Residue by residue: a minibinder against a type I restriction modification DNA specificity domain-containing protein

Our target is a type I restriction modification DNA specificity domain-containing protein from the Terrabacteria group.

The target sequence: MNAIKLIQYVFGYAIASVGTLFEIKNGLNKGKEAFGKGTPIINFTDVYNHRYLNHNFIKGLVDVTDDEIKRYSAKKGDVFFTRTSETKEDIGMSSTLIEDIPDCVFSGFVLRARPITDYLLPKFCSYYFSTTAVRNVIIRYASVTTRATTTGPKLSKIMVPILPIEEQERIVSILDRFDKLCNDLSTGLPAEIEARQKQYEYYRDKLLTFKEKQ

The 91-residue minibinder we start from: MIKFEFDFKGTTSDSRSSGEEWIEFVIELIEEIKDEGDKDKRILKEIVLEKLEFLLSNGDDNYPIYYPGGKTAFRISNPDLKKLIKIVKKR

Predicted starting complex, target first:
Amino acid sequence: MNAIKLIQYVFGYAIASVGTLFEIKNGLNKGKEAFGKGTPIINFTDVYNHRYLNHNFIKGLVDVTDDEIKRYSAKKGDVFFTRTSETKEDIGMSSTLIEDIPDCVFSGFVLRARPITDYLLPKFCSYYFSTTAVRNVIIRYASVTTRATTTGPKLSKIMVPILPIEEQERIVSILDRFDKLCNDLSTGLPAEIEARQKQYEYYRDKLLTFKEKQ
Amino acid sequence: MIKFEFDFKGTTSDSRSSGEEWIEFVIELIEEIKDEGDKDKRILKEIVLEKLEFLLSNGDDNYPIYYPGGKTAFRISNPDLKKLIKIVKKR
Repeated sequence: MNAIKLIQYVFGYAIASVGTLFEIKNGLNKGKEAFGKGTPIINFTDVYNHRYLNHNFIKGLVDVTDDEIKRYSAKKGDVFFTRTSETKEDIGMSSTLIEDIPDCVFSGFVLRARPITDYLLPKFCSYYFSTTAVRNVIIRYASVTTRATTTGPKLSKIMVPILPIEEQERIVSILDRFDKLCNDLSTGLPAEIEARQKQYEYYRDKLLTFKEKQ
Repeated sequence: MIKFEFDFKGTTSDSRSSGEEWIEFVIELIEEIKDEGDKDKRILKEIVLEKLEFLLSNGDDNYPIYYPGGKTAFRISNPDLKKLIKIVKKR
């Protein structure tokens, strides 16, 4: 029997920290003259504005060396977190890269959490890290002075449930349908857009709340 | 095979049997993890320990625990759960 499946059998589900399941790294820094040409780069605004990333969302380009592409790669399954914000409520916005983009790198304005196992689906991560419960944890650990900041060690404390893959697929399928409804109505009446967004948030949080039965 | 003595306070014989079986599975799980590659061994052991510590932090004494193969729920005290964690760390 696969060891992770045996863990899930014994415990019902496993739970582990981001620090156990991911390697966290700062992105690359380049001067303004390097931007506008070269390889794709995941920027702060890409992560801030999207729960997941694909080639359609990543429009930035940066001129980098082959060594920098290797050291600062972005790969399918990587989760990115914003590391600074003007307000505490916006700290650590997360986005998961859901497809491979050749030679893609990531900016020093975000943190990359690279999964070191295949136990978690990329889209499961994108939904899980956006839940109110996880957002509250990220915000609680953030440092606030003139602006809010977070770090790899602080993000490493986030706890992640390791559900059976088929359960992750089920949850993702349900939430994808709600997300699609929200996106399809983006040009509709404001009240309908707000209602569908609240419905999505309700089911996201309901489906992704994990407690031991008493 | 390793034998463990835990005090399953306030339990029925079915609850005691389920608790003893569950503890044996936790220990067997650690033995199975030793057969994994070096990187996977570290990660899997940490997963087991983090789950046990999660149970400790989210349970009161007398908190019933279930597992899918168990006959009935059982209870393990926080001191006994800490004993299990120590045993798992040594392995």

Everything said here about structure and binding is computed; nothing has been measured.

The first variant carries one replacement, Ile47 to Gln. Ile47 sits on the binder's second helix, against target residues Ile7, Tyr119 and Ile162. Introduced into this binder, Ile47 to Gln is a predicted setback for binding, so the starting design remains the current lead. The model no longer places the complex with confidence. A likely reason is that Gln brings a polar group to a largely nonpolar patch.

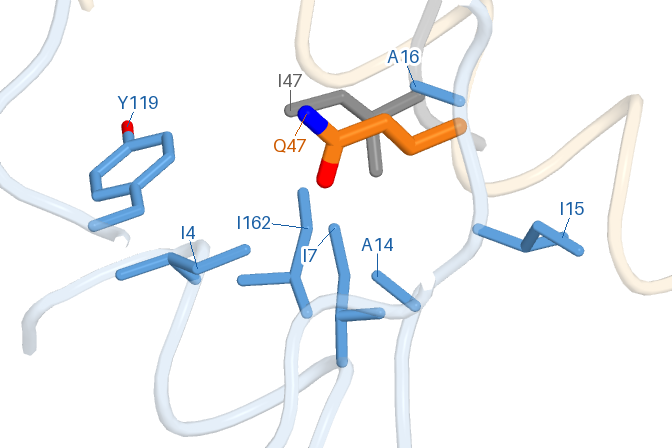
The binder's Ile47 to Gln, old side chain in gray and new one in orange, with target residues including Ile7, Tyr119 and Ile162 in blue. Each close-up shows one of several predicted models, with close polar atoms joined by dashes; the text goes by what most predictions agree on, which may be fewer bonds.

Next, Leu44 to Glu. Leu44, also on helix 2, rests against the target's Ala3 and Tyr119. Introducing Leu44 to Glu is predicted to lower binding to the target, and by a large margin; the lead is unchanged. Again no dependable pose emerges. Glu puts a negative charge where a greasy side chain was, which probably costs more than a merely polar swap.

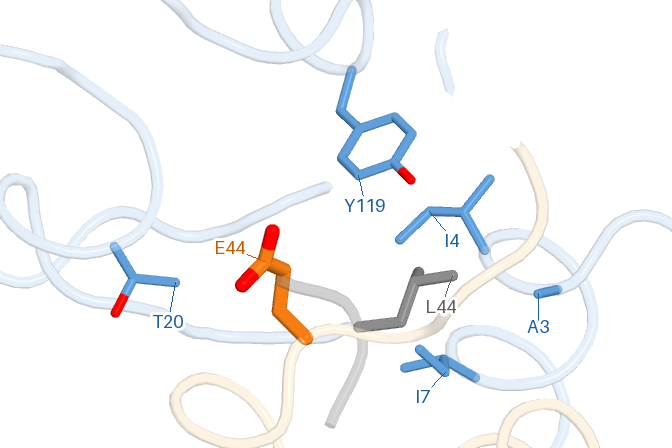
Leu44 to Glu, laid onto the earlier design's pose, near target residues Ala3, Ile7 and Tyr119.

The third variant combines four replacements: Glu32 to Lys, Arg42 to Val, Ile47 to Arg and Leu55 to Asn. Glu32, on helix 1, only grazes the target's Leu6. On helix 2, Arg42 has no steady contact, Ile47 covers Ile7, Tyr119 and Ile162, and Leu55 brushes Glu212. Looking at the set, the predicted verdict is unfavorable, and the lead stands. The binding pose becomes uncertain. Charge at position 47 is a plausible contributor, but the four changes are not separated.

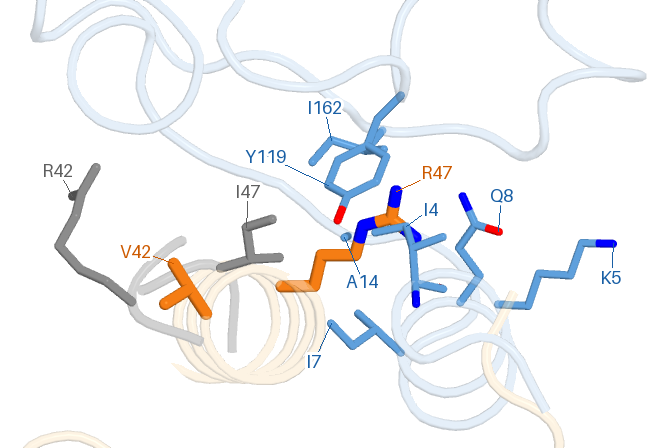
Ile47 to Arg and Arg42 to Val, laid onto the earlier design's pose, near target residues Ile7, Tyr119 and Ile162.

Now two replacements on helix 1: Val26 to Tyr and Leu29 to Tyr. Val26 lies against the target's Phe11, and Leu29 against Leu6 and Ile7. The verdict on the pair is reduced binding, as predicted, and the lead is kept. The model cannot settle on an interface. Two bulky aromatic rings may be too large for the space that Val and Leu fill, though we can't say which one matters more.

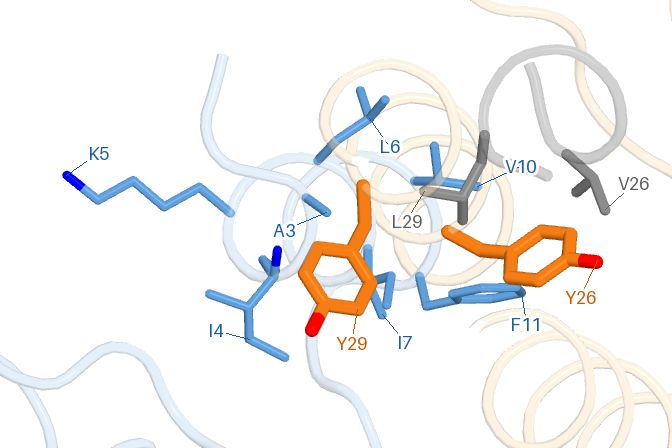
Leu29 to Tyr and Val26 to Tyr, laid onto the earlier design's pose, near target residues Leu6, Ile7 and Phe11.

Another pair: Val26 to Asp and Lys51 to Leu. Val26 touches Phe11. Lys51, on helix 2, lies along Phe11 and Ile15, hydrogen-bonds to the backbone of Tyr13 and forms a salt bridge with the target's Glu212. Introduced into this binder, the pair is a large predicted setback for binding, and the lead stays put. No reliable arrangement survives. Leu cannot pair with Glu212, and Asp is charged beside Phe11; either could be to blame.

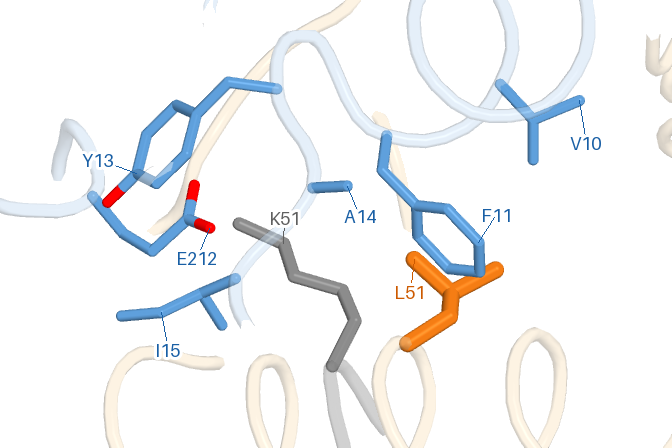
Lys51 to Leu, laid onto the earlier design's pose, near target residues Phe11, Tyr13 and Glu212.

Glu32 to Phe comes together with Val48 to Arg. Glu32 still just grazes Leu6, while Val48, on helix 2, is tucked against the target's Ile7 and Phe11. Introducing these two is predicted to lower binding to the target sharply, so the lead holds. The pose is lost to doubt. A long, charged Arg facing two nonpolar residues is the likelier problem, but the pair was tried only as a pair.

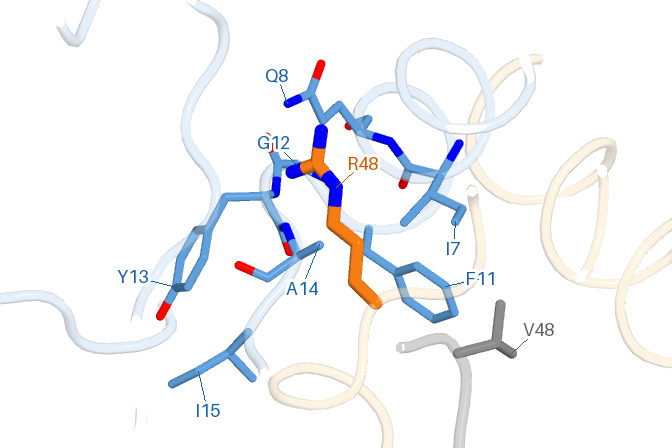
Val48 to Arg, laid onto the earlier design's pose, near target residues Ile7 and Phe11.

A single replacement follows: Phe25 to Pro. Phe25 is on helix 1, against the target's Val10. Looking at Phe25 to Pro, the predicted binding verdict is unfavorable, and the lead does not change. The model offers no trustworthy contacts. Pro tends to disrupt helices, so the damage may reach beyond this one side chain.

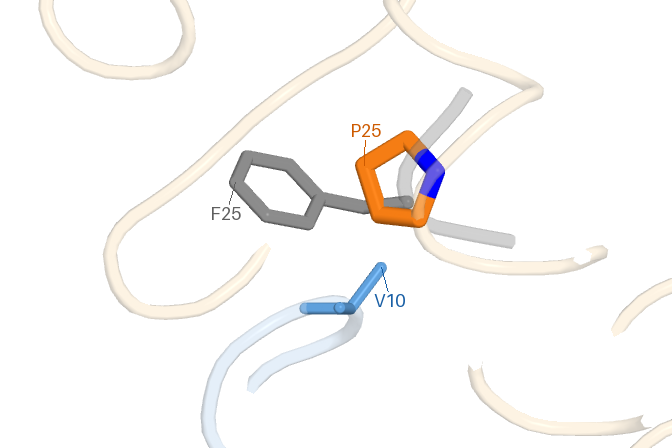
Phe25 to Pro, with target residue Val10.

Then Tyr67 to Lys. Tyr67 sits in a loop near the binder's C-terminal end and leans on the target's Val10. The verdict on Tyr67 to Lys is improved binding, by prediction, and this variant becomes the current lead. Lys67 itself makes no steady contact. Elsewhere, Glu36 now meets Ala3, Leu44 adds Ile7, and Pro68 takes up Val10. The replacement acts alone, so the gain belongs to it, but the contacts do not fully explain why.

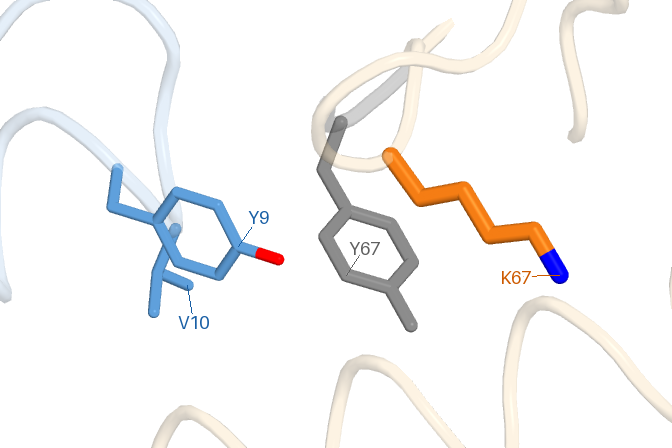
Tyr67 to Lys, near target residues Tyr9 and Val10.

Four replacements go into the new lead: Lys39 to Asn, Leu44 to Tyr, Lys51 to Trp and Tyr63 to Gln. Lys39 lightly touches Ile116. Leu44 covers Ala3, Ile4, Ile7 and Tyr119. Lys51 keeps Phe11, the Tyr13 backbone and the Glu212 salt bridge, and Tyr63, in a loop, skims Glu212. Introduced into this binder, the set is a large predicted setback for binding, and it is not carried forward. The interface cannot be modelled with confidence. Trp51 gives up the charge that pairs with Glu212, one probable cost among four changes.

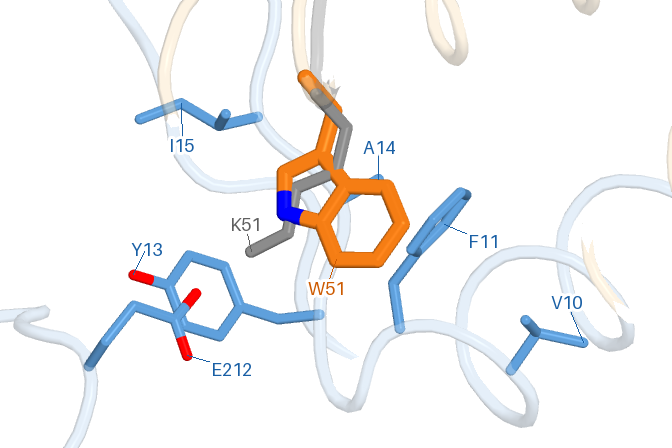
Lys51 to Trp, laid onto the earlier design's pose, near target residues Phe11, Tyr13 and Glu212.

Next, Leu29 to Phe, Glu32 to Tyr, Ile43 to Phe and Tyr66 to Trp. Leu29 meets Leu6 and Ile7; Glu32 now reaches Met1 and Leu6; Ile43, on helix 2, rests on Ile116 and Thr117; and Tyr66, in a loop, lies against Lys213. Introducing all four is predicted to lower binding to the target by a wide margin, and the lead remains. No firm pose results. Several larger aromatic groups may crowd the contact surface, but no single one can be singled out.

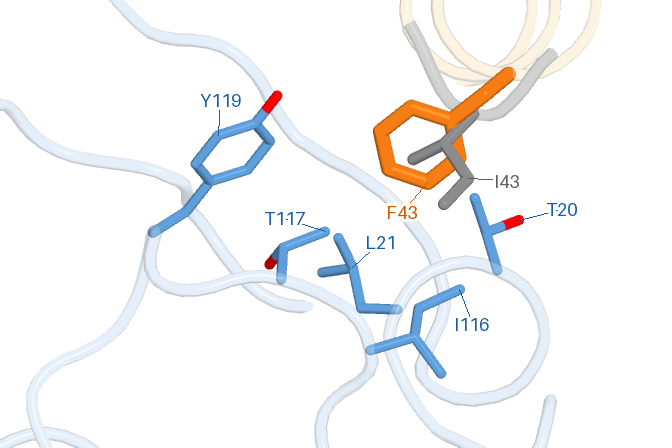
Ile43 to Phe, near target residues Ile116, Thr117 and Tyr119.

Another set of four: Phe25 to Leu, Lys51 to Arg, Phe54 to Tyr and Gly69 to Tyr. Phe25 touches Val10, Lys51 holds Phe11, Tyr13 and Glu212 as before, Phe54 on helix 2 rests on Ile15, and Gly69, in a loop, touches nothing steadily. Looking at this set, the predicted binding verdict is favorable, and it becomes the current lead. Arg51 keeps the salt bridge and lies against Phe11 and Tyr13. Tyr54 moves to Glu212 and hydrogen-bonds to the backbone of Lys213. Glu46 gains a hydrogen bond to Thr20, while Val26 loses Phe11. Keeping positive charge opposite Glu212 probably helps, but the credit is shared.

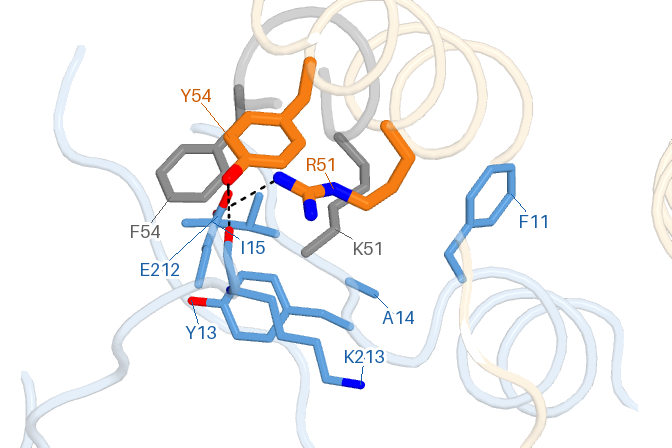
Lys51 to Arg and Phe54 to Tyr, near target residues Phe11, Tyr13, Glu212 and Lys213.

On that lead, Glu32 to Met, Arg42 to Ala, Ile47 to Ala and Glu50 to Lys. Glu32 grazes Met1 and Leu6, Arg42 grazes Ile116, and Ile47 covers Ile7 and Ile162. Glu50, on helix 2, rests on Ile15 with its charge uncomfortably near Glu212. The verdict on the set is reduced binding, again a prediction, and the lead is retained. Met32 gains Asn2 and Ala3, and Lys50 reaches Ile15 and Met159, but Ala47 makes only light contacts and loses Ile162. The smaller side chain at 47 may outweigh the gains.

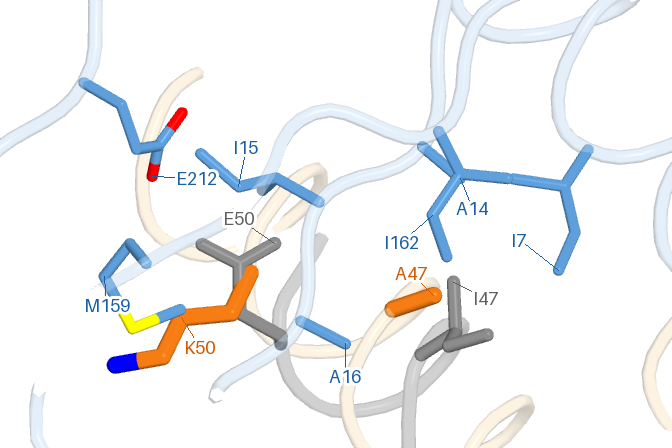
Ile47 to Ala and Glu50 to Lys, near target residues Ile7, Ile15, Met159 and Ile162.

Now Glu36 to Ala, Ile43 to Lys, Glu50 to Tyr and Pro68 to Ile. Glu36 skims Ala3, Ile43 sits on Ile116 and Thr117, Glu50 on Ile15, and Pro68, in a loop, on Tyr9. Introduced into this binder, the set is a large predicted setback for binding, and the lead is unchanged. The pose dissolves. Lys43 swaps a nonpolar contact for a charge, a possible cause that this grouping cannot confirm.

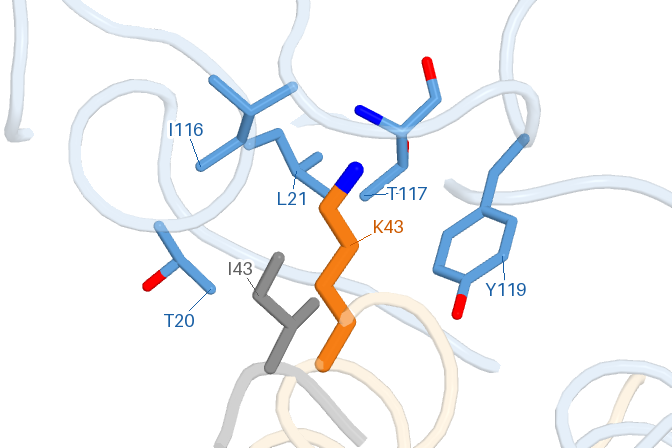
Ile43 to Lys, laid onto the earlier design's pose, near target residues Ile116, Thr117 and Tyr119.

Then Glu32 to Asp, Lys39 to Phe, Val48 to Arg and Arg51 to Phe. Glu32 has only slight contact, Lys39 hydrogen-bonds to the backbone of Ile116, Val48 meets Ile7 and Phe11, and Arg51 holds Phe11, Tyr13 and Glu212. Introducing this set is predicted to lower binding to the target greatly, so the lead stays. No interface can be trusted. Phe51 loses the salt bridge and Arg48 brings charge to a nonpolar spot; both probably hurt.

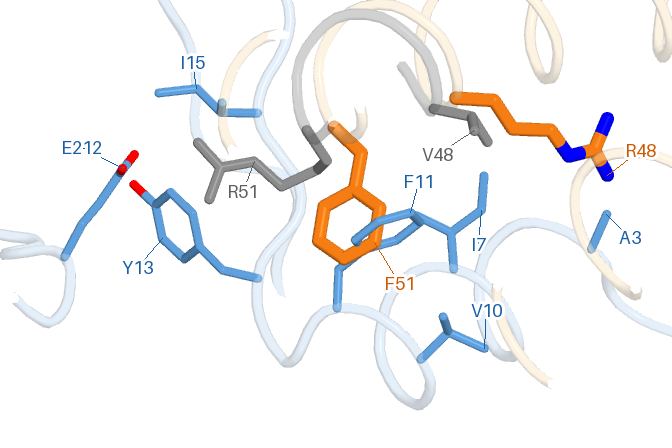
Arg51 to Phe and Val48 to Arg, laid onto the earlier design's pose, near target residues Ile7, Phe11 and Glu212.

Glu32 to Met returns, now with Tyr66 to Phe. Glu32 barely reaches Met1 and Leu6, and Tyr66 lies on Lys213. Looking at this pair, the predicted binding verdict is favorable, and it takes over as the lead. Met32 settles against Asn2 and Ala3, Leu25 against Val10, and Leu29 adds Ala3. Phe66 leaves Lys213 for light contact with Val10 and Phe11. Nonpolar Met probably suits Ala3 better than charged Glu, though the pair shares the credit.

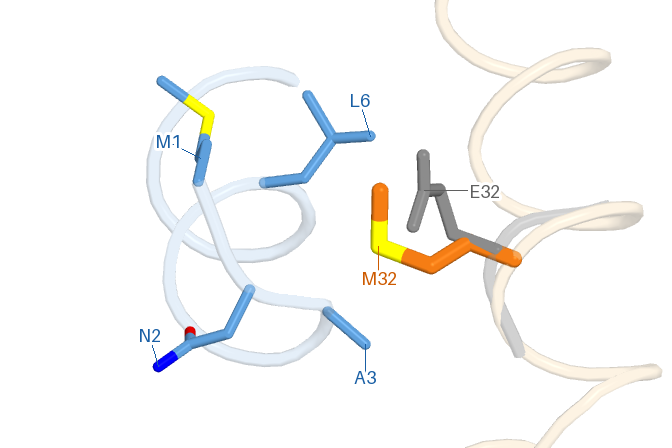
Glu32 to Met, near target residues Met1, Asn2, Ala3 and Leu6.

That last variant is the best overall, predicted to be far better than the starting design: MIKFEFDFKGTTSDSRSSGEEWIELVIELIEMIKDEGDKDKRILKEIVLERLEYLLSNGDDNYPIFKPYGKTAFRISNPDLKKLIKIVKKR

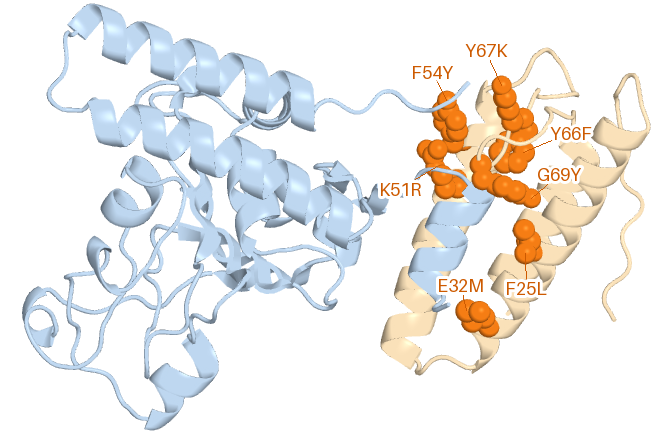
The whole final complex, target in pale blue and binder in pale orange, with side chains that differ from the start as orange spheres.

So what does this target want? The predictions favor two binder helices with nonpolar side chains facing its own nonpolar surface. Keep Ile at 47: Gln alone loses, and sets with Arg or Ala lose too. Keep Leu at 44, where Glu alone does great harm. Leu29, Ile43 and Val48 look worth keeping, though their replacements were only tried in company. At 51, hold a positive charge for Glu212; every set that removes it loses heavily. Position 25 accepts Leu within a winning set, but not Pro. Met at 32 appears in one winning set and one losing set, so it is promising rather than proven. Tyr54 and Phe66 also come from winning sets, without separate proof. Lys at 67 helps by itself, for reasons the contacts leave open. Above all, avoid charge within the nonpolar patch, and be wary of extra aromatic bulk there.